The target is the anaerobic benzoate catabolism transcriptional regulator from Actinomycetota, shown here as a sequence that may be one domain of it.

Target sequence: MSGNADREYVIRGPQSFGMALREFRLRRGLTQAELAKTSGLHRSYLSELERGSTTDAVRYLVLACRALDLEIVLRPREGARKNGA

Starting antibody, heavy and light variable domains: VH: DVQLQESGPSLVKPSQTLSLTCSVTGDSITRGAWSWIRKFPGNRLEYMGYVRYDGSAVYNPSLKSRISITRDTSKNQYYLDLNSVTTEDTATYYCANKIGEYWGQGTLVTVSA VL: DIVLTQSPATLSVTPGNSVSLSCRASQSVDKVLHWYQQKSHESPRLLIKFASQLESGIPSRFSGSGSGTDFTLSINSVETEDFGMYFCQQLETAVVTFGGGTKLEIK

This is the structural model for those sequences.
């Protein structure tokens, strides 16, 4: 498997989106409360996102993309700034 | 192929500071969180703490007055400093990424007069 | 801190038999619980992520289940290379903790 920061996750629906979000959060060393604070999301909503139990928006995006022969991928942004660089 | 390797002394005297280095290859330490874990005689594991992607650290409360975990991003290394050691700090020390996918081989540190 | 209690402390088994190892958390950790194997003179080896996700390269005879406070690692038809220590770990809270371990040994 590749390193911590270079993983790509193909999003197949709300569950895979939530699992990917949780894994990227944990890889950075963050709790849900910490991510909620910096993202401006309510912690309970973030918890629902990670569990795949929020609105159908992610499911609808995946369905629309699939009909166009596209896929949605989560990956770390390229060129993320290093501390002190 | 991420690799981690611990380095530092194998013998430390009581009351001194135990200082270890973890050298990471195959990934940038700025992209993840990185841990120190130790195994005592008797096979008990203790999670000591970790440094986050942004350089801030989280420590086991039982160690908080004695422990420091820091990093040097230019060397792709992170460090453990444990102050005021006693014989009860004798253990095998491991570095690992926080998720637990990659571990160093471990280094035995004995605290003895 | 979340306390993880593993039972039994030692489990003796004849190769070919199946076993289950228990990990109980003092409060909910959702599914954020990992399982590790550690053989003598080796580093810990990640077996299961997030309660039930088998890590790449781990034999399919290993499986994990549970959510909240009760978790189980199952080994179907134990092989001789499976003997060693097994640890659970929770990562739900900022302070990460391990269970006390279960020693799997030959009967």
């Amino acid at each position: 498997m590749s390193g911590n920061a270079d993983r790509e996750y193909v999003i197949r629906g709300p569950q895979s989106f939530g699992m990917a979000l949780r894994e990227f959060r944990l890889r950075r060393g963050l709790t849900q409360a910490e991510l909620a604070k910096t993202s401006g999301l309510h912690r309970s909503y973030l918890s629902e996102l990670e569990r795949g139990s929020t609105t159908d928006a992610v499911r609808y995006l995946v369905l629309a993309c699939r009909a166009l022969d596209l896929e949605i991928v989560l990956r770390p942004r390229e060129g993320a700034r290093k501390n002190g660089a | 192929d991420v690799q981690l390797q611990e380095s530092g002394p194998s013998l430390v005297k009581p009351s001194q500071t135990l200082s270890l280095t973890c050298s990471v290859t195959g990934d940038s330490i700025t992209r993840g969180a990185w841990s120190w874990i130790r195994k005592f005689p008797g096979n008990r594991l203790e999670y000591m703490g970790y440094v986050r992607y942004d350089g801030s650290a989280v420590y086991n409360p039982s160690l908080k007055s004695r422990i420091s975990i820091t990093r040097d991003t230019s060397k792709n290394q992170y460090y453990l400093d444990l102050n005021s050691v006693t014989t009860e700090d004798t253990a095998t020390y491991y570095c690992a990424n926080k998720i637990g996918e990659y571990w160093g081989q471990g280094t035995l540190v004995t605290v003895s007069a | 801190d979340i306390v993880l209690t593993q039972s039994p402390a030692t489990l003796s088994v004849t190769p070919g038999n199946s076993v289950s190892l228990s990990c109980r958390a003092s409060q909910s950790v959702d599914k954020v619980l990992h399982w590790y194997q550690q053989k003598s003179h080796e580093s810990p080896r990640l077996l299961i992520k997030f309660a039930s996700q088998l890590e790449s390269g781990i034999p399919s005879r290993f499986s994990g289940s549970g959510s909240g406070t009760d978790f189980t690692l199952s080994i179907n038809s134990v092989e001789t290379e499976d003997f060693g220590m097994y640890f659970c770990q929770q990562l739900e809270t900022a302070v990460v903790t391990f269970g006390g371990g279960t020693k799997l040994e030959i009967k």

Every structure and every change in binding described here is a computational model's prediction, not an observation. Residues are numbered sequentially along each chain.

### Variant 1: heavy R31N + N97G + K98F

This variant changes R31 in CDR-H1 and N97 and K98 in CDR-H3, all on the heavy chain. Predicted affinity is about the same, so the starting antibody remains the working design. Heavy R31 packs against target A5; N31 keeps that contact and adds target R81. Heavy N97 only grazes the target, and G97 has no lasting contact. K98 makes light contact with L26, G29 and L30, whereas F98 packs on L26 and G29. Elsewhere, heavy Y50 gains a hydrogen bond to the backbone of G29 as Y102 loses one to the backbone of S2. These small gains and losses may roughly cancel.

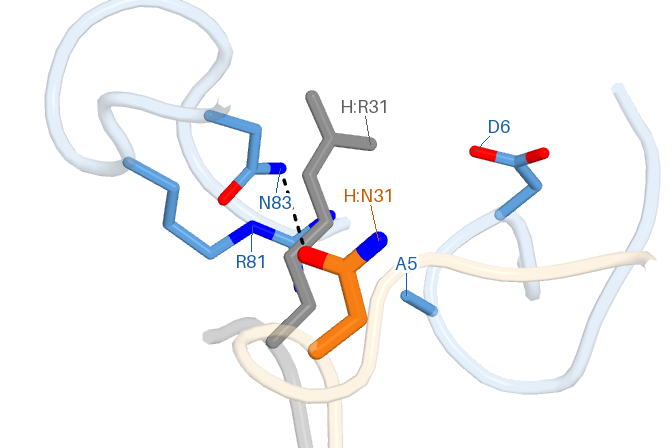
Heavy R31N beside target residues A5, D6, R81 and N83, with the old side chain in gray, the new one in orange and the target's residues in blue. Each close-up shows one of several predicted models, with close polar atoms joined by dashes; the description keeps to bonds found in a majority of the models.

### Variant 2: heavy R31F + heavy G32Y + light S52D

Two neighbors in CDR-H1 change along with S52 in CDR-L2. Predicted affinity rises, and all three substitutions are carried forward. Heavy R31 packs on target A5, while F31 packs on A80 and R81. Heavy G32 has little to offer N4 and R27; Y32 packs on both. Light residue 52 has no steady target contact before or after. One likely reason for the gain is that two aromatic side chains cover more of the target than arginine and glycine do, though the three substitutions are not tested separately.

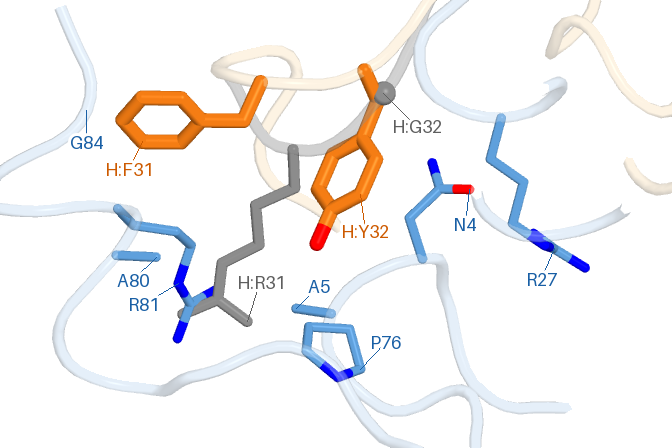
Heavy R31F and G32Y beside target residues including N4, R27, A80 and R81.

### Variant 3: heavy E101D

Heavy E101, in CDR-H3, becomes the shorter acid aspartate. Predicted affinity is essentially unchanged, and the working design stays as it is. Both side chains form salt bridges with target R7 and R27, and both sit near E23, whose like charge is unfavorable. The negative charge appears to matter more here than the length of the side chain.

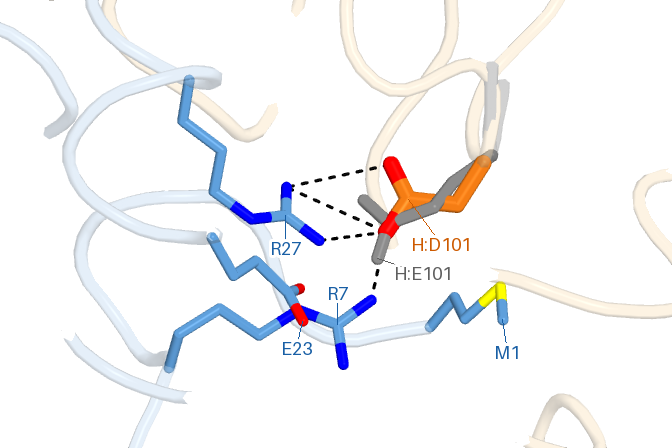
Heavy E101D beside target residues M1, R7, E23 and R27.

### Variant 4: heavy F31Y + heavy Y102R + light L91Y

This variant touches CDR-H1, CDR-H3 and CDR-L3. Predicted affinity falls, and none of the three is kept. Heavy Y31 holds the same packing on target A80 and R81 as F31. Heavy Y102 gives up a hydrogen bond to the backbone of M1, and R102 packs on M1 instead. Light L91 lies close to L26 without much contact; Y91 packs on it. Light Q53 loses its packing on M19. Adding a positive charge to an arginine-rich site may contribute to the loss, but the contacts don't single out a culprit.

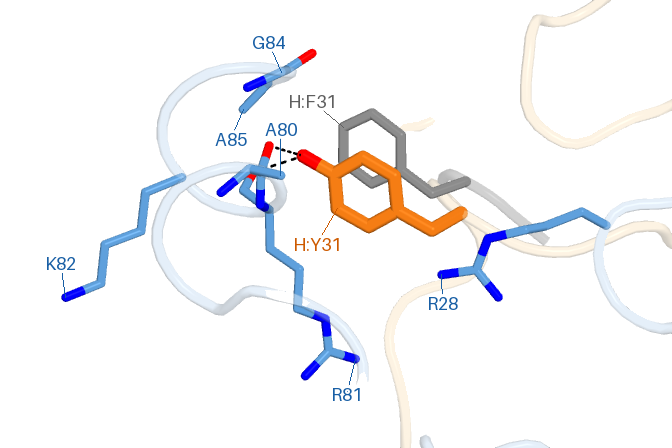
Heavy F31Y beside target residues including R28, A80, R81 and K82.

### Variant 5: light S56G

Light S56, in CDR-L2, loses its side chain. The modelled interaction is neither clearly stronger nor weaker, and the serine stays. Neither residue has steady contact with the target in this comparison, which fits the flat result. Heavy F31 also picks up packing on target G79, with no visible benefit.

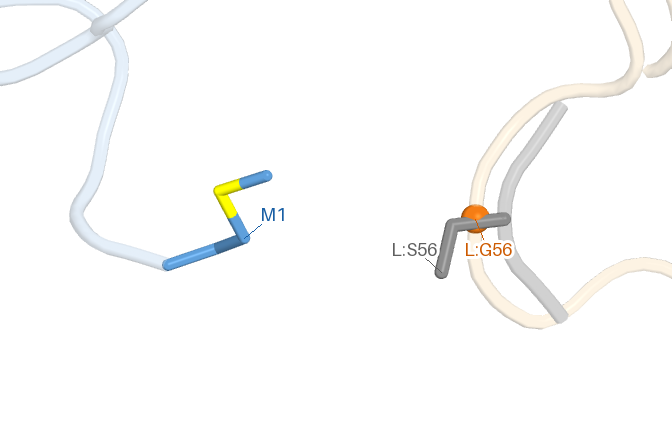
Light S56G beside target residue M1.

### Variant 6: heavy Y32K + Y53F + I99V

Here one residue changes in each heavy-chain CDR. The modelled interaction gets weaker, and the working design is retained. Heavy Y32 packs on target N4 and R27; K32 trades that for a salt bridge with D6. F53 preserves Y53's packing on R28 and L30 and its backbone hydrogen bond with R28. V99, slightly smaller than I99, still packs on L26 and R27. Losing the aromatic packing at position 32 may outweigh the new salt bridge, but the combination leaves that unproven.

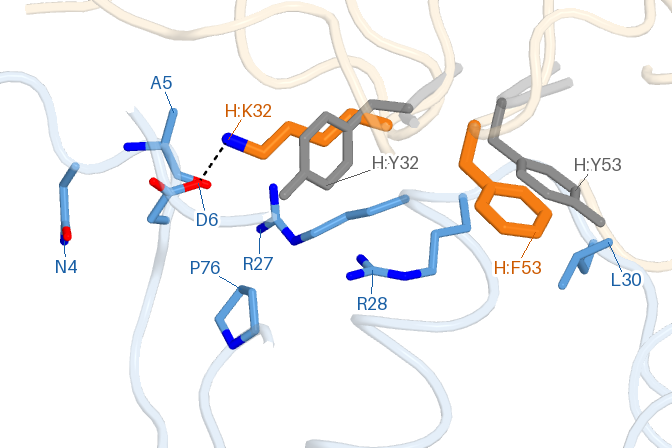
Heavy Y32K and Y53F beside target residues including N4, D6, R27, R28 and L30.

### Variant 7: light A94R

Light A94, in CDR-L3, becomes arginine. There is a predicted gain, and R94 joins the working design. Alanine only brushes target T31. Arginine packs on T31 and forms a salt bridge with E34, an acidic residue that heavy R52 also engages. The new charge pairing is a plausible source of the improvement, and this is the only substitution made.

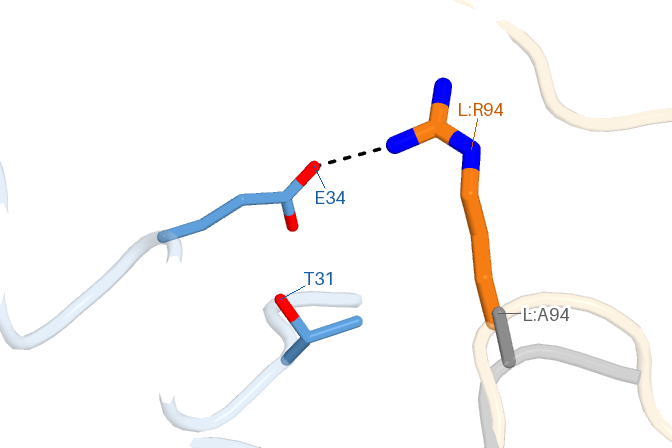
Light A94R beside target residues T31 and E34.

### Variant 8: heavy I99H

Heavy I99, in CDR-H3, becomes histidine. Predicted affinity is far lower, and isoleucine stays. I99 packs on target L26 and R27. H99 keeps both contacts, also packs on E23 and hydrogen-bonds to it, and the backbone of heavy F31 gains a hydrogen bond to R28. A contact count would suggest improvement; perhaps a polar ring is a poor replacement for a greasy side chain beside L26.

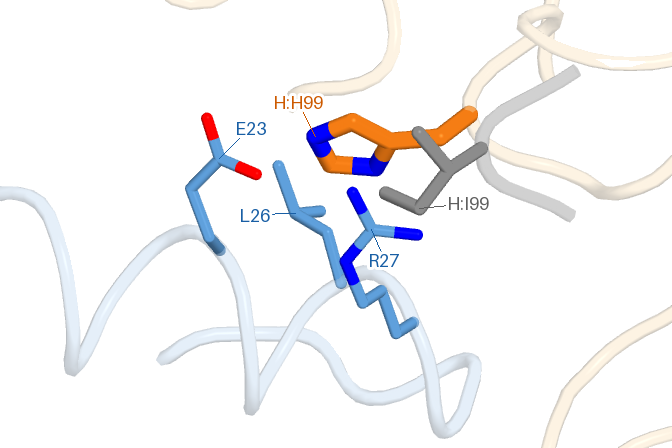
Heavy I99H beside target residues E23, L26 and R27.

### Variant 9: heavy S28H

Heavy S28, in CDR-H1, becomes histidine. Predicted affinity holds steady, and serine remains. S28 makes only slight contact with target N83 and G84, while H28 packs on R81. Heavy Y102 also gains a hydrogen bond to R7. The contacts do not explain why these additions bring no predicted gain.

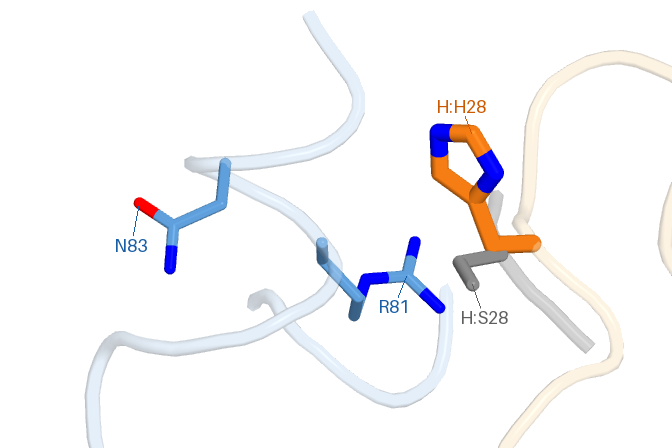
Heavy S28H beside target residues R81 and N83.

### Variant 10: heavy I99Y

Position 99 of the heavy chain changes again, this time to tyrosine. The predicted loss is large, and I99 stays in place. Y99 hydrogen-bonds to target E23 and packs on E23 and R27, but no longer packs on L26. Light V32 takes up packing on L26, and two unfavorable like-charge approaches disappear: heavy E101 to E23 and light K49 to R27. Even so, the result resembles that for histidine, again consistent with a preference for a purely greasy side chain.

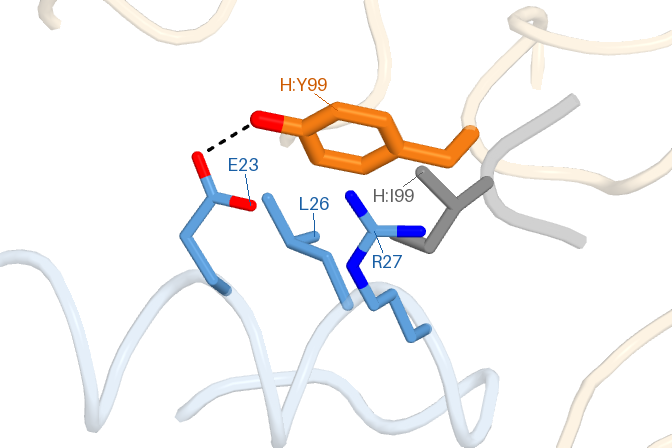
Heavy I99Y beside target residues E23, L26 and R27.

### Variant 11: heavy Y32P + R52S + Y53F

This variant alters one CDR-H1 residue and two in CDR-H2. Predicted affinity drops sharply, and the working design is unchanged. Before the substitutions, heavy Y32 packs on target R27, R52 packs on G29 and pairs with E34, and Y53 packs on R28 and L30. Afterward, the model cannot place the antibody reliably, so the new contacts can't be read. Serine cannot replace arginine's charge opposite E34, which may be part of the problem.

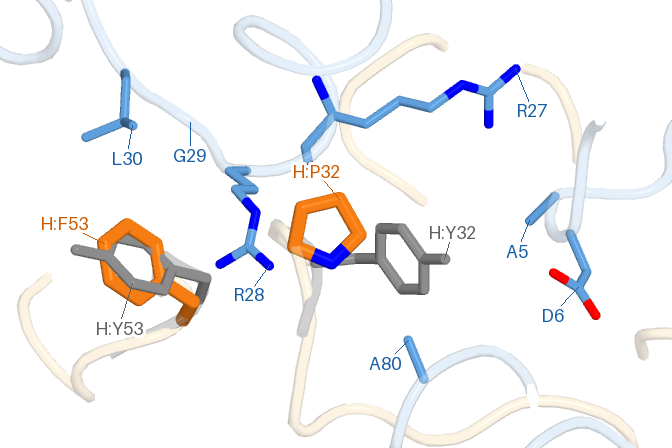
Heavy Y32P and Y53F, with the variant laid onto the earlier design's pose, beside target residues including R27, R28, G29 and L30.

### Variant 12: heavy S28T

Heavy S28 is revisited, now as threonine. Predicted affinity is higher, and T28 is carried forward. Where serine has only slight contact with target N83 and G84, threonine hydrogen-bonds to R81. Nearby, heavy D27 forms a salt bridge with R81, T30 packs on N83 and F31 packs on F24. The small, polar threonine seems to suit this stretch of CDR-H1, with the neighboring contacts perhaps adding to the gain.

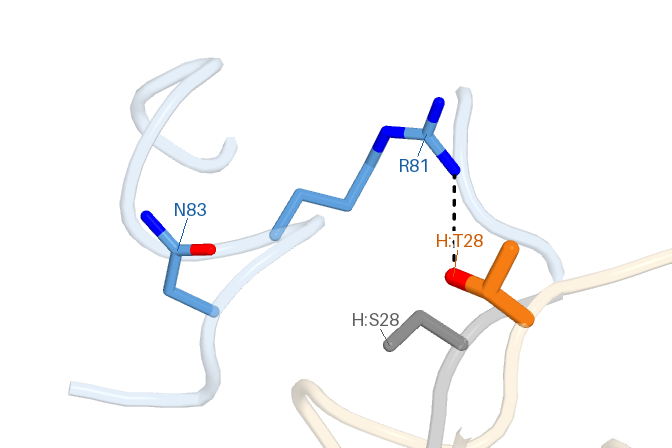
Heavy S28T beside target residues R81 and N83.

### Variant 13: heavy D54T + heavy N97R + light D30Y

These substitutions fall in CDR-H2, CDR-H3 and CDR-L1. The modelled interaction becomes much weaker, and none is adopted. Heavy residue 54 has no steady target contact either way. Heavy N97 lies lightly against target R27, and R97 brings a like charge close to it. Light D30 has slight contact with R22 and R51, which Y30 loses. Also gone are heavy T30's packing on N83, F31's on F24, and K98's hydrogen bond to the backbone of L26. Repulsion between R97 and R27 is one plausible cause among several.

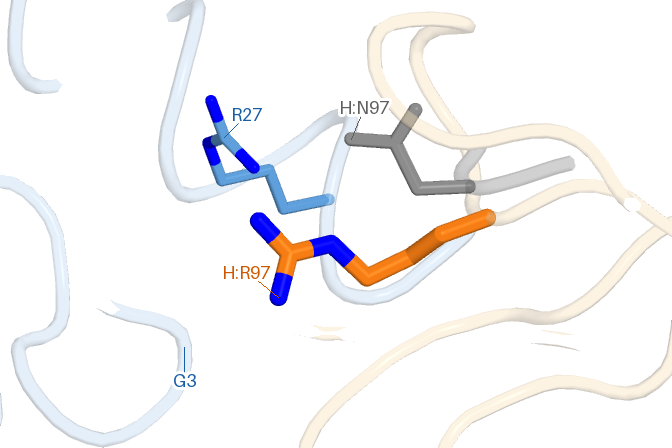
Heavy N97R beside target residues G3 and R27.

### Variant 14: heavy T30F + Y50W + Y102F

One residue from each heavy-chain CDR becomes a different aromatic. Predicted affinity falls steeply, and the working design stands. Heavy T30 packs on target N83, but F30 only skims G84. W50 keeps Y50's packing on G29. Y102 has no steady contact, and F102 comes only lightly against R7. Meanwhile heavy F31 loses packing on F24 and P76, and A33 loses it on R28. The bulkier F30 may disturb its neighbor F31, though the other two changes could matter as well.

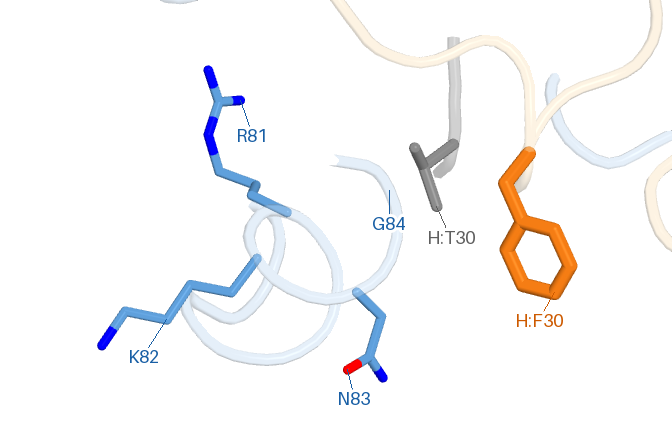
Heavy T30F beside target residues R81, K82, N83 and G84.

### Variant 15: heavy F31Q + R52Y + D54T

This variant combines one CDR-H1 substitution with two in CDR-H2. Predicted affinity is far lower, and all three are set aside. Heavy F31 packs on target F24, R28, P76, A80 and R81; R52 packs on G29 and pairs with E34; D54 has no steady contact. The model gives no dependable placement for the variant, so its contacts are unknown. Losing a greasy ring at 31 and a positive charge at 52 could both hurt, but their shares can't be separated.

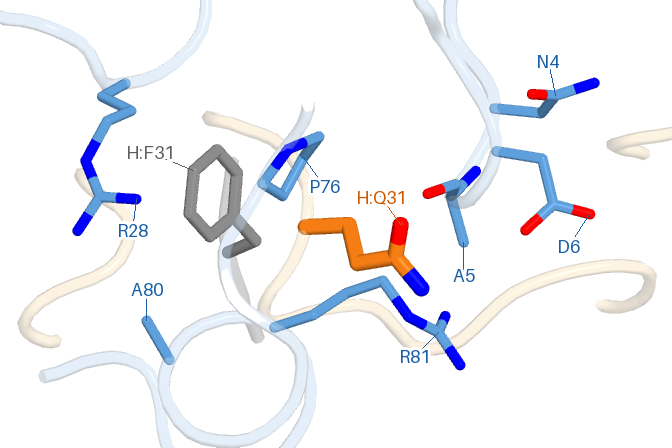
Heavy F31Q, with the variant laid onto the earlier design's pose, beside target residues including R28, P76, A80 and R81.

### What this target wants from a binder

The overall best design is the working design after heavy S28T. It carries heavy S28T + R31F + G32Y and light S52D + A94R, and its predicted affinity is far higher than the starting antibody's. Confidence in its modelled interface is moderate.

Final antibody, heavy and light variable domains: VH: DVQLQESGPSLVKPSQTLSLTCSVTGDTITFYAWSWIRKFPGNRLEYMGYVRYDGSAVYNPSLKSRISITRDTSKNQYYLDLNSVTTEDTATYYCANKIGEYWGQGTLVTVSA VL: DIVLTQSPATLSVTPGNSVSLSCRASQSVDKVLHWYQQKSHESPRLLIKFADQLESGIPSRFSGSGSGTDFTLSINSVETEDFGMYFCQQLETRVVTFGGGTKLEIK

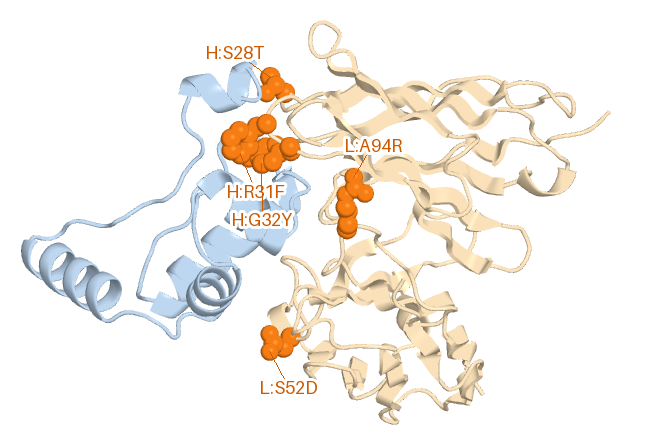
The whole final complex, with the target in pale blue, the antibody in pale orange and the side chains that differ from the start as orange spheres.

The predictions favor a greasy, aromatic CDR-H1 tip. Heavy F31 spans target F24, R28, P76, A80 and R81, and Y32 packs on R27; replacements at either position appear only in weaker combinations, so their individual costs remain uncertain. Next to them, threonine at heavy 28 is favored over serine, while histidine brings no gain.

The clearest demand is at heavy 99, beside target L26 and R27: isoleucine is favored, and histidine and tyrosine each cause a large predicted loss on their own, despite bonding to E23. Valine is tested only in a weaker combination.

Charge needs matching to place. Arginine at light 94 and heavy 52 suits target E34, with the evidence firmer for light 94, where it is tested alone. An acid at heavy 101 suits R7 and R27, and either glutamate or aspartate serves. Extra positive charge near R27, as at heavy 97, looks risky, though that too is tested only in combination. Finally, a new contact is not a gain in itself: several variants add contacts and are still predicted to bind no better, or much worse.